# Computed substitutions in an antibody Fv facing the arginine-rich helix of AseR

## The site and the starting antibody

The most distinctive feature of this site is an arginine on a target helix, long, positively charged and flanked by a second arginine. It belongs to the HTH-type transcriptional repressor AseR from unclassified Candidatus Aminicenantes, and the sequence used here may be one domain of that protein. Repressors of this helix-turn-helix kind act by binding DNA. The binder is an antibody Fv, a heavy-chain and a light-chain variable domain.

Structures are modelled, and each effect on binding is read from a computed interface score, not from an experiment.

Target sequence: MPDILRVFKSLADPTRLRIVRLLLQQDLCVCELMFVLEMAQSRVSHQLRILRDASLVEDVRDGQWIIYRLPDNVRTTIAPLLALFKEDKKSAGAIHADRRRLSACRKEGVRKKRCSPVDSLKSKAEEKPASAKKRSAGDSI

Starting Fv, heavy chain then light chain: VH: QVQLQQSGAELMKPGASVKISCKSTGYTFTDYQMEWIKQRPGHGLEWIGEIDPYDGDTNYNEKFKGKATFTADTSSNTAYMQLSSLTFEDSAVYYCARSDDIYAVPAMDYWGQGTSVTVSS VL: DIVMTQSPSSLSASLGGRVTITCKASQDIRGPLGWYQHRPGKGPRLLIHYTSLLAPGIPSRFSGGGSGRDYSFNISNLEPEDIATYYCLQLYEPPTFGGGTKLEIK

Folding the sequences together gives this model.
Amino acid sequence: MPDILRVFKSLADPTRLRIVRLLLQQDLCVCELMFVLEMAQSRVSHQLRILRDASLVEDVRDGQWIIYRLPDNVRTTIAPLLALFKEDKKSAGAIHADRRRLSACRKEGVRKKRCSPVDSLKSKAEEKPASAKKRSAGDSI
Amino acid sequence: QVQLQQSGAELMKPGASVKISCKSTGYTFTDYQMEWIKQRPGHGLEWIGEIDPYDGDTNYNEKFKGKATFTADTSSNTAYMQLSSLTFEDSAVYYCARSDDIYAVPAMDYWGQGTSVTVSS
Amino acid sequence: DIVMTQSPSSLSASLGGRVTITCKASQDIRGPLGWYQHRPGKGPRLLIHYTSLLAPGIPSRFSGGGSGRDYSFNISNLEPEDIATYYCLQLYEPPTFGGGTKLEIK
Repeated sequence: MPDILRVFKSLADPTRLRIVRLLLQQDLCVCELMFVLEMAQSRVSHQLRILRDASLVEDVRDGQWIIYRLPDNVRTTIAPLLALFKEDKKSAGAIHADRRRLSACRKEGVRKKRCSPVDSLKSKAEEKPASAKKRSAGDSI
Repeated sequence: QVQLQQSGAELMKPGASVKISCKSTGYTFTDYQMEWIKQRPGHGLEWIGEIDPYDGDTNYNEKFKGKATFTADTSSNTAYMQLSSLTFEDSAVYYCARSDDIYAVPAMDYWGQGTSVTVSS
Repeated sequence: DIVMTQSPSSLSASLGGRVTITCKASQDIRGPLGWYQHRPGKGPRLLIHYTSLLAPGIPSRFSGGGSGRDYSFNISNLEPEDIATYYCLQLYEPPTFGGGTKLEIK
């Protein structure tokens, strides 16, 4: 585990907590995180860098995509902690909206339709994310 | 004391529709998703889908699209599942279950007692 | 859909003994996996969530583990109340159950 103070500082942010909650549910590309969070690529990438520097998030290659995920030891540490604070009402609206948009992200097939494959990342500054508000049904290909 | 109380057994004819209720007590209804599960004898358990009572968002297993419809009534803390165009394959025990896939640790932690639906001519 | 192959389909063991039940996924699971106890006439009961975390009120003689595709569930010091059918459930996409393991105590 990384330095404990760095870990707490990295989690002491509403957007980074949203990212961690989403990655507890599934591994995601940057463009999927952009879709769910409704944020620009530069903002999402910045938050992911902070989390990665704290060793809370890693990026891995899965076929032609770069996937962000929580390492297994991080998942088993963070999940019980978040379960302890289930009744945080301040963020309830954002959490429900993120859940709904994650469902839409799966149903719409955002990864295949909107993410940049690994080989095209050499031109990453030219990639423009699509804006989306809902994830598709699981049968929408 | 979290409790999910389901409506009673139903005897139905083919082609009819049935609506099963799941009344929640002991927790904040809109903080959790409601899952629906089917158990046919000899076939184990199948996930039908879910509803988020907070905003009414639904997710259906592709197998059950057009068969099952979920609603939630936040004034009565009750979730509903309607099964349409019943066939003999719809004869099963149906469960509701609460889940916490909203706050990051999904699990189906409390279940209803089950509702038996029997479809026969 | 992720297919969960649960083994064995049934087993018989002695009071005070130990049993192991396994679930194998058709692909790596990156989402939560849980273990549930189902007695006839009652709703299923959550025992283990997120692979290895005991649900509230569940005794430590229940345990779970695994990663990737291979998951296990153990009951030690078997008691008569443990007569039930046990299921794994993966919640990654879409949720799918193992086929179940019927436990008898002789």

Numbering is sequential along each chain, not an antibody scheme. The arginine in question is target R99, and its neighbor is R100. In the starting model, heavy-chain E50 and D101 form salt bridges with target R99, and heavy-chain D55 forms one with R100. Heavy-chain I102 lies against target I95 and H96. On the other side of the site, light-chain R30 pairs with target D27 and D62, while light-chain Y50 hydrogen-bonds to R75 and L53 rests on P80. Each mutant below is compared with the parent sequence, meaning the best design so far, which at first is the starting Fv.

## Heavy-chain loops at K86, R99 and R100

The first mutant carries three heavy-chain substitutions, T28->H, D100->R and D101->W. In the parent sequence T28 only grazes target K89, D100 forms a salt bridge with K86, and D101 forms one with R99. Predicted affinity is essentially unchanged, and the parent sequence stays. H28 and R100 make no steady contact with the target, but W101 lies against target Q25 and R99. The broad aromatic surface of tryptophan possibly compensates for the lost charge pairs.

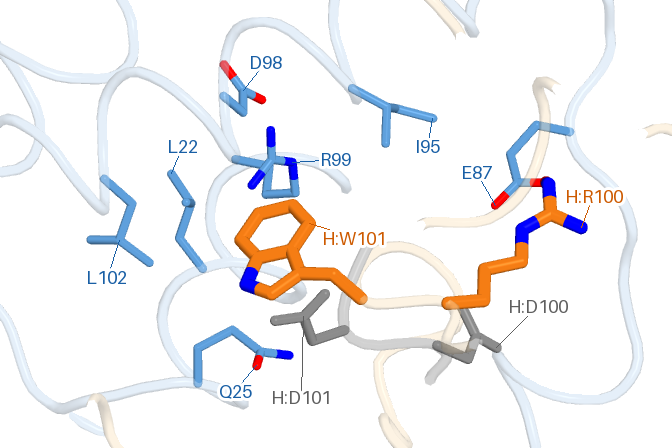
Heavy-chain D101->W and D100->R near target Q25, I95 and R99, with the old side chain in gray, the new one in orange and target residues in blue. The close-ups each come from a single predicted structure, whose polar contacts are dashed; a bond that most other predictions lack is treated as absent in the text.

The second mutant has a single substitution, heavy-chain D55->N in CDR-H2, where D55 forms a salt bridge with target R100. It is expected to bind about as well as the parent sequence, which is retained. N55 is neutral and only brushes R100, so this salt bridge appears to contribute little on its own.

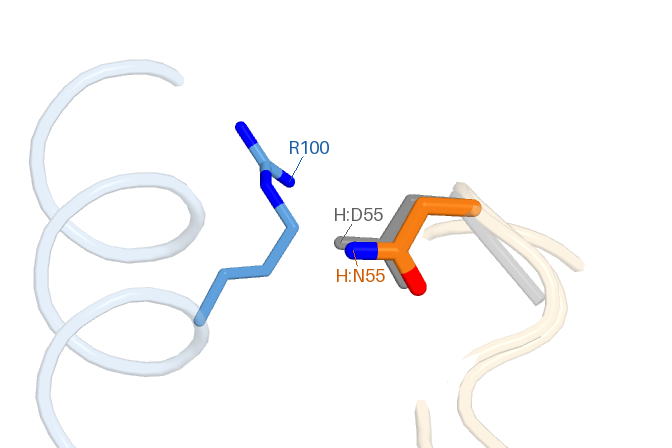
Heavy-chain D55->N beside target R100.

Another mutant combines heavy-chain D55->T and D57->A with light-chain G31->A. In the parent sequence D55 pairs with target R100, D57 lies against the same arginine, and light-chain G31 lightly touches Q25 and R75. This mutant is predicted to bind worse and is dropped. T55 grazes R100, A57 reaches nothing, and heavy-chain D52 and Y54 lose their contacts with target H96. Removing two acids near R100 may be the cause, but the three substitutions are not separated.

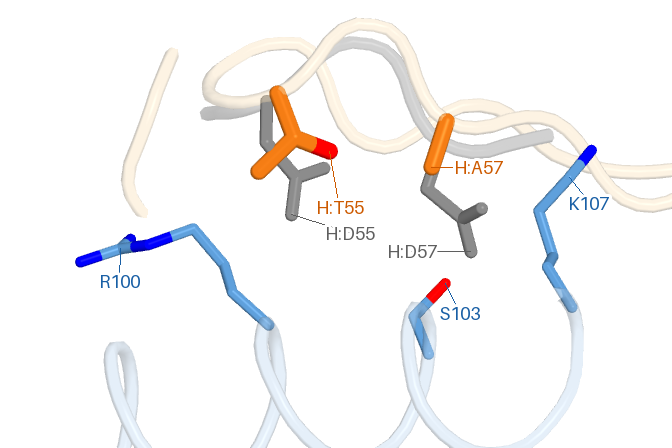
Heavy-chain D57->A and D55->T near target R100, S103 and K107.

## Light-chain CDR-L1 and CDR-L2, with heavy-chain CDR-H2

Heavy-chain D55->N returns here alongside heavy-chain P106->S and light-chain P32->L. Heavy-chain P106 has no steady target contact, and light-chain P32 only grazes target L24. The triple mutant is expected to be a stronger binder, and it becomes the new parent sequence. L32 now lies against target Q25, S106 brushes the same residue, and the pose shifts so that the backbone of heavy-chain D31 hydrogen-bonds to H96 and R99. Because D55->N alone changes little, the gain probably depends on the other two substitutions or on the combination.

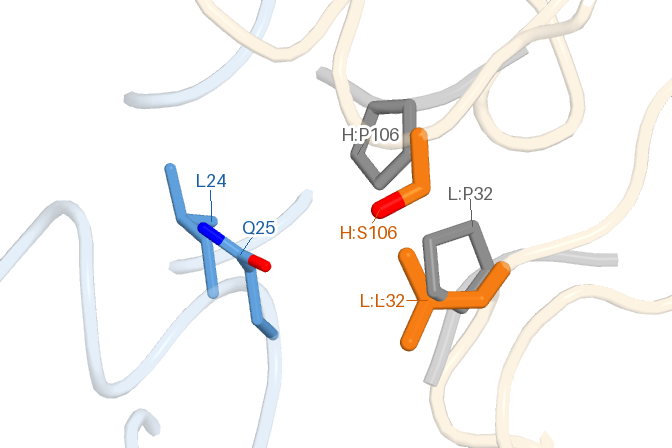
Light-chain P32->L and heavy-chain P106->S near target L24 and Q25.

From this new parent sequence, one mutant takes heavy-chain Y54->F and light-chain L53->I. Y54 lies against target R100, and L53 against P80. Predicted affinity holds level, so neither substitution is carried forward. F54 keeps the contact with R100, and I53 covers A79, P80 and A83. Both swaps preserve the general character of the side chain, aromatic in one case and aliphatic in the other, which plausibly explains the small effect.

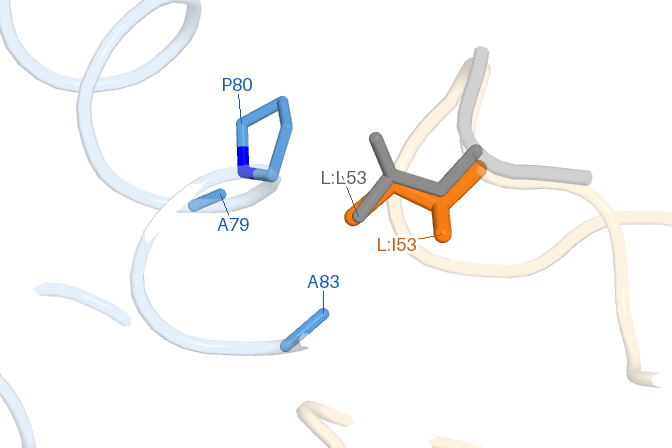
Light-chain L53->I over target A79, P80 and A83.

Heavy-chain N55->E and light-chain R30->N come next. N55 brushes target R100, whereas R30 is heavily engaged, with salt bridges to D27 and D72 and contacts with R69, L70 and R75. Predicted affinity decreases, and the parent sequence stands. E55 has no steady contact, and N30 hydrogen-bonds to the backbone of target Q25 instead. Asparagine has no charge to offer D27 or D72, a likely part of the loss, although the pose also shifts.

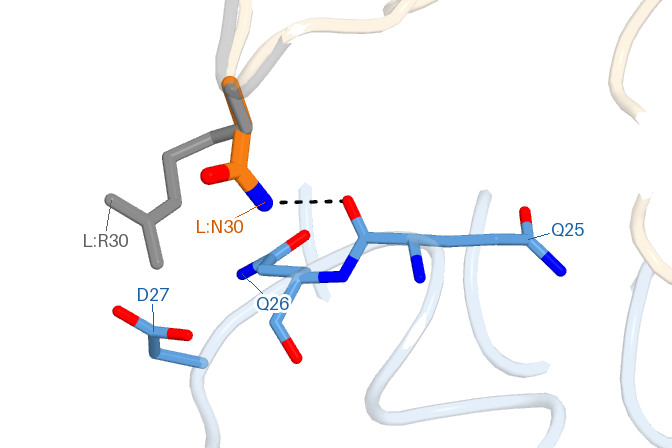
Light-chain R30->N near target Q25, Q26 and D27.

The following mutant joins heavy-chain Y54->E to light-chain G31->D and Y50->R. Y54 lies against target R100, G31 barely meets R75, and Y50 covers L24 and A79 while hydrogen-bonding to R75. The combination is expected to hurt binding badly and is discarded. E54 loses contact with the target, while D31 gains a salt bridge with R75. R50 still covers L24 and A79 and hydrogen-bonds to the backbone of L24, but its bond to R75 is gone. Replacing two aromatic side chains with charged ones is a reasonable suspect, with neither isolated.

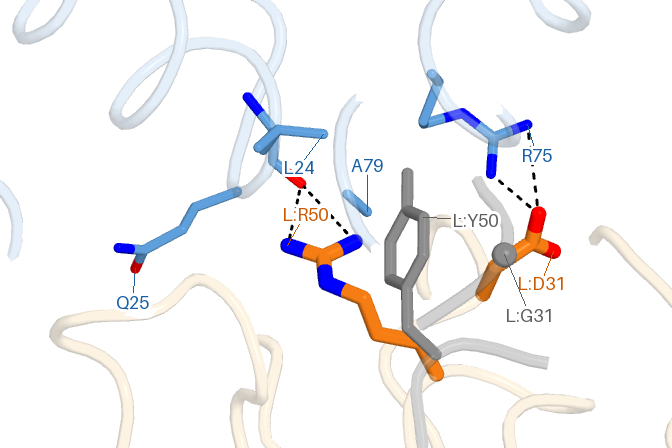
Light-chain Y50->R and G31->D near target L24, Q25, R75 and A79.

## Heavy-chain CDR-H2 and CDR-H3 across H96 and R99

Three heavy-chain substitutions, N55->D, S99->L and D109->A, are tested together. N55 skims target R100, and neither S99 nor D109 has a steady target contact. The result is predicted to bind no better and no worse, leaving the parent sequence in place. D55 still only skims R100, L99 lies against target R99, and A109 touches nothing. Heavy-chain D52 meanwhile exchanges its salt bridge with target R99 for a hydrogen bond to H96, so gains and losses may roughly cancel.

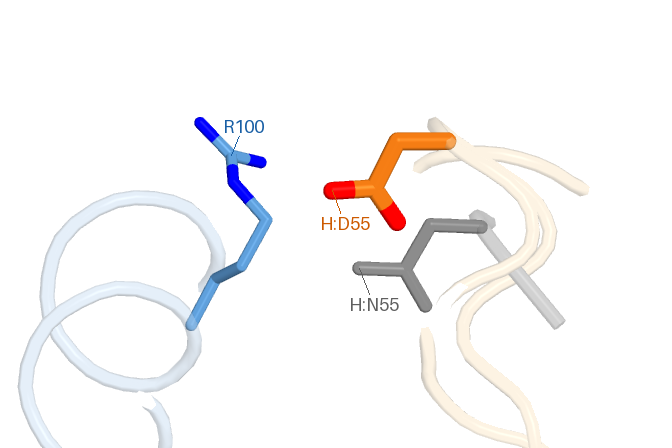
Heavy-chain N55->D beside target R100.

Next, heavy-chain D52->W, T58->S and D101->K are combined. D52 and D101 both form salt bridges with target R99, and the backbone of T58 hydrogen-bonds to K107. Predicted affinity falls, and the mutant is set aside. W52 moves onto A92, G93 and H96, the backbone of S58 bonds to R100, and K101 sits close to R99 with the same charge. Losing two acids opposite R99, with a lysine in place of one, probably weakens this contact.

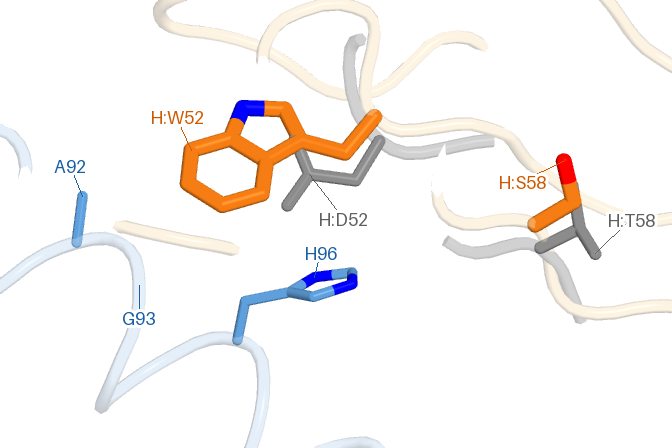
Heavy-chain D52->W and T58->S near target A92, G93 and H96.

Position 52 changes again in a mutant with heavy-chain D52->G and I102->T and light-chain Y50->W. D52 pairs with target R99, I102 lies against A92 and H96, and light-chain Y50 hydrogen-bonds to R75 while covering L24 and A79. This mutant is predicted to bind far worse, so the parent sequence remains. G52 makes no steady contact. T102 keeps only a backbone hydrogen bond, to R21, and W50 covers L24, R75 and A79 without the hydrogen bond. Glycine has no side chain with which to answer R99, one likely cost among three changes.

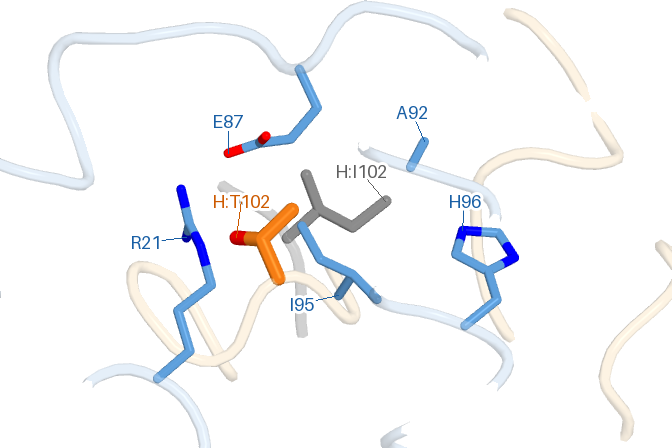
Heavy-chain I102->T near target R21, A92, I95 and H96.

## CDR-H3 and its neighbors

Heavy-chain S99->R and D109->A form the next pair, at two positions without steady target contact in the parent sequence. The mutant is expected to help binding, and it becomes the parent sequence. A109 still touches nothing, and heavy-chain R99 comes near target R106, which carries the same charge. The backbone of heavy-chain V105 gains a hydrogen bond to target Q25. The contacts do not clearly explain the gain, and the two substitutions are not separated.

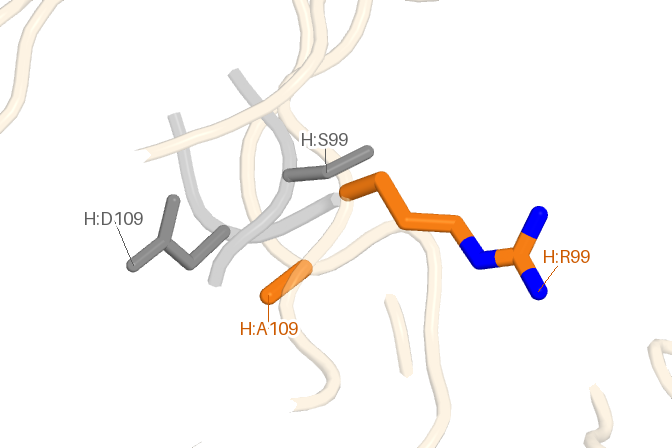
Heavy-chain S99->R and D109->A, with no target residue close enough to be drawn.

A further mutant has heavy-chain N55->D and R99->S with light-chain L32->N. N55 grazes target R100, heavy-chain R99 sits near target R106, and L32 lightly touches L24 and Q25. Predicted affinity drops sharply, and the mutant is not kept. D55 and N32 touch the same target residues as before, S99 brushes target R99, and the V105 hydrogen bond to Q25 disappears. These small contact changes do not account for so large a loss.

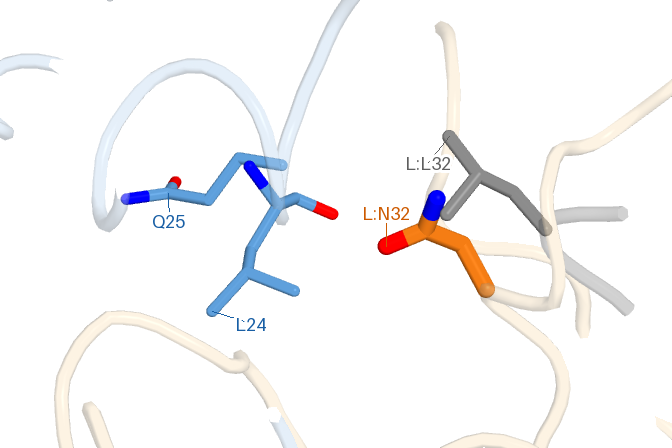
Light-chain L32->N near target L24 and Q25.

Heavy-chain Y32->K and D101->T follow. Y32 lightly touches target R99. D101 lies against R99, and its backbone hydrogen-bonds to Q25. The pair is expected to be a much weaker binder, and the parent sequence is kept. K32 finds a salt bridge with target E87, and T101 still lies against R99, but the backbone bonds of residues 101 and 105 to Q25 are lost. Threonine also removes a negative charge beside an arginine, which may contribute.

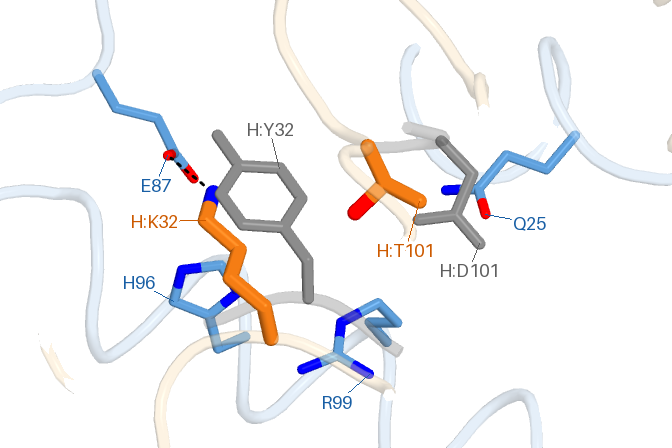
Heavy-chain D101->T and Y32->K near target Q25, E87, H96 and R99.

Heavy-chain D52->R and Y103->V are then joined with light-chain Y92->W. D52 forms a salt bridge with target R99, Y103 lightly touches several residues including I95 and H96, and the backbone of Y92 hydrogen-bonds to R106. Binding is predicted to be far worse, and nothing is carried forward. R52 shifts onto H96, V103 grazes R21, L82 and A83, and W92 lies against Q25, Q26 and R106. Reversing the charge opposite target R99 is a plausible contributor, though the whole pose moves.

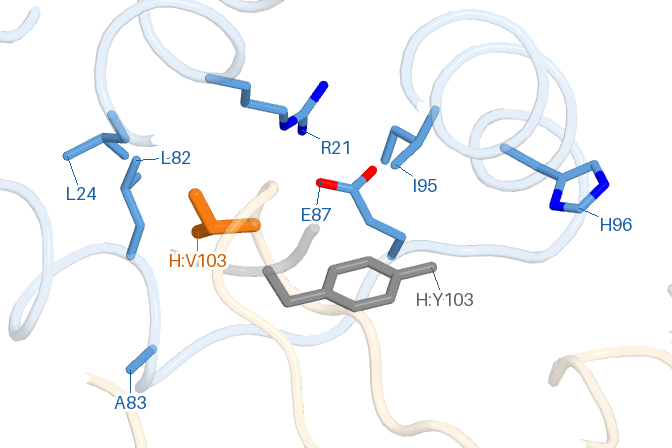
Heavy-chain Y103->V near target R21, L82, A83, I95 and H96.

## Light-chain CDR-L1 at R69, D72 and R75

Light-chain G31->H is tested alone. G31 barely meets target R75. Predicted affinity increases, and the mutant becomes the parent sequence. H31 hydrogen-bonds to target D72 and lies against R75, while light-chain D28 gains a salt bridge with R69. In exchange, light-chain R30 gives up its salt bridge with D72, and heavy-chain V105 its hydrogen bond to Q25. Histidine offers a polar ring where glycine has no side chain, a likely source of the gain.

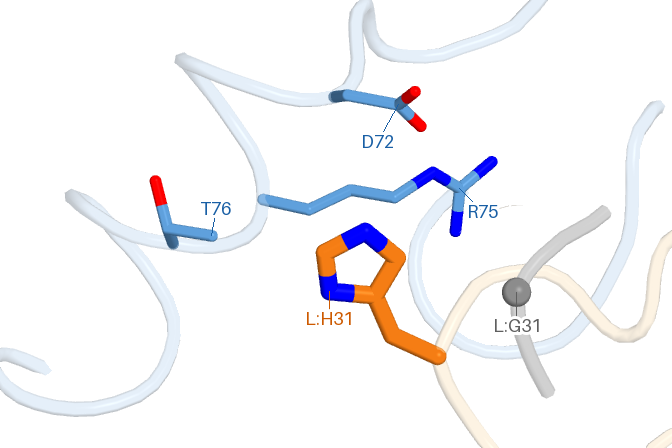
Light-chain G31->H near target D72, R75 and T76.

Heavy-chain S106->N is combined with light-chain D28->K and Y50->R. S106 brushes target Q25, D28 pairs with R69, and Y50 covers L24 and A79 with a hydrogen bond to R75. The mutant is predicted to bind far worse and is rejected. N106 gains a hydrogen bond to Q25, but K28 has no steady contact, and R50 hydrogen-bonds to the backbone of L24 rather than to R75. Lysine cannot replace an acid opposite R69, so lost charge pairing is one probable factor.

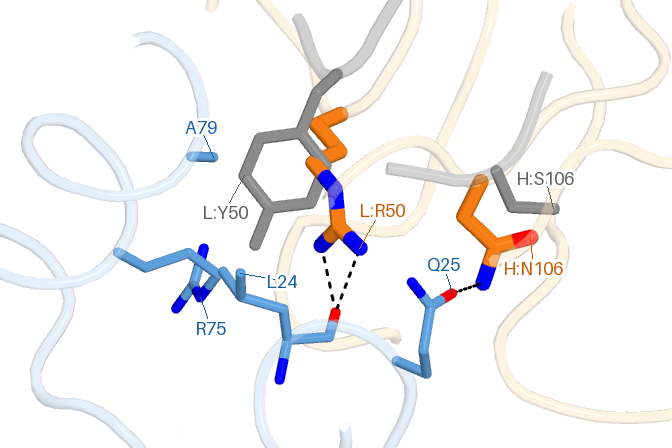
Light-chain Y50->R and heavy-chain S106->N near target L24, Q25, R75 and A79.

Three light-chain substitutions, R30->G, H31->S and Y92->I, are made together. R30 forms a salt bridge with target D27 and lies against R75, H31 engages D72 and R75, and Y92 grazes Q25, Q26 and D27. Predicted affinity falls steeply, and the parent sequence is unchanged. G30 keeps only its backbone hydrogen bond to R75, while S31 and I92 have no steady contact. Losing the charged and aromatic side chains together probably strips this edge of its hold.

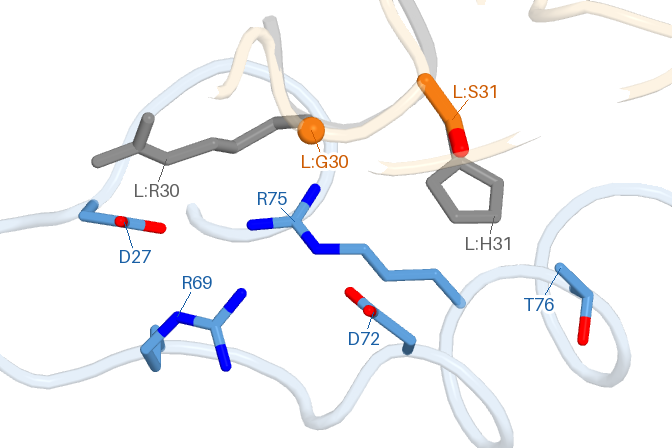
Light-chain R30->G and H31->S near target D27, R69, D72 and R75.

## The resulting Fv

The best design overall is therefore the mutant that gained light-chain G31->H. Relative to the starting Fv it carries heavy-chain D55->N, S99->R, P106->S and D109->A, and light-chain G31->H and P32->L. It is predicted to bind far better than the start, and its modelled interface is confident.

Final Fv, heavy chain then light chain: VH: QVQLQQSGAELMKPGASVKISCKSTGYTFTDYQMEWIKQRPGHGLEWIGEIDPYNGDTNYNEKFKGKATFTADTSSNTAYMQLSSLTFEDSAVYYCARRDDIYAVSAMAYWGQGTSVTVSS VL: DIVMTQSPSSLSASLGGRVTITCKASQDIRHLLGWYQHRPGKGPRLLIHYTSLLAPGIPSRFSGGGSGRDYSFNISNLEPEDIATYYCLQLYEPPTFGGGTKLEIK

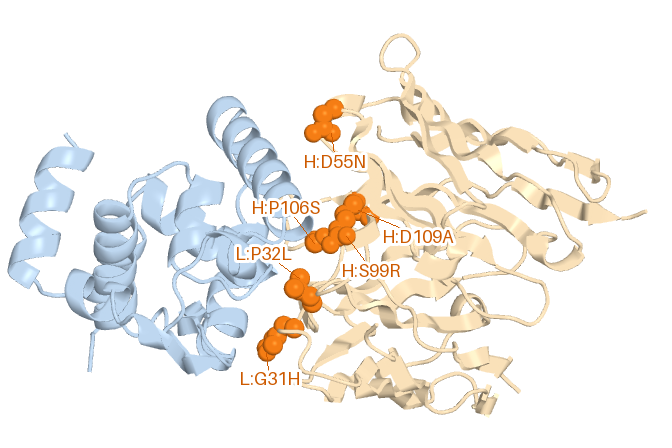
The whole final complex, with the target in pale blue, the binder in pale orange and the side chains that differ from the start as orange spheres.

## What this target wants from a binder

The predictions favor an acid opposite target R99. Heavy-chain D52 fills that role, and tryptophan, glycine and arginine there all appear in weaker mutants, though always with other changes. At heavy-chain 101, aspartate serves well and tryptophan seems tolerated, while lysine and threonine occur in weaker combinations. Near R100, heavy-chain 55 accepts aspartate or asparagine about equally, and heavy-chain 54 favors an aromatic residue, tyrosine or phenylalanine. Heavy-chain I102 supplies a greasy contact to A92 and H96, and its one replacement, threonine, belongs to a much weaker mutant.

On the light chain, the predictions favor arginine at 30, facing D27, and tyrosine at 50, spanning L24, A79 and R75. Histidine at 31 has the clearest support, because it is tested alone. Leucine at 32 and either leucine or isoleucine at 53 suit the less polar patches. Arginine at heavy-chain 99 accompanies a gain that its contacts do not explain.

What to avoid is mainly added positive charge facing target R69, R75 or R99 without an acid to meet it, and the loss of side chains that already hold an arginine. Most of these warnings come from combined substitutions, so they are best treated as leanings to test one residue at a time.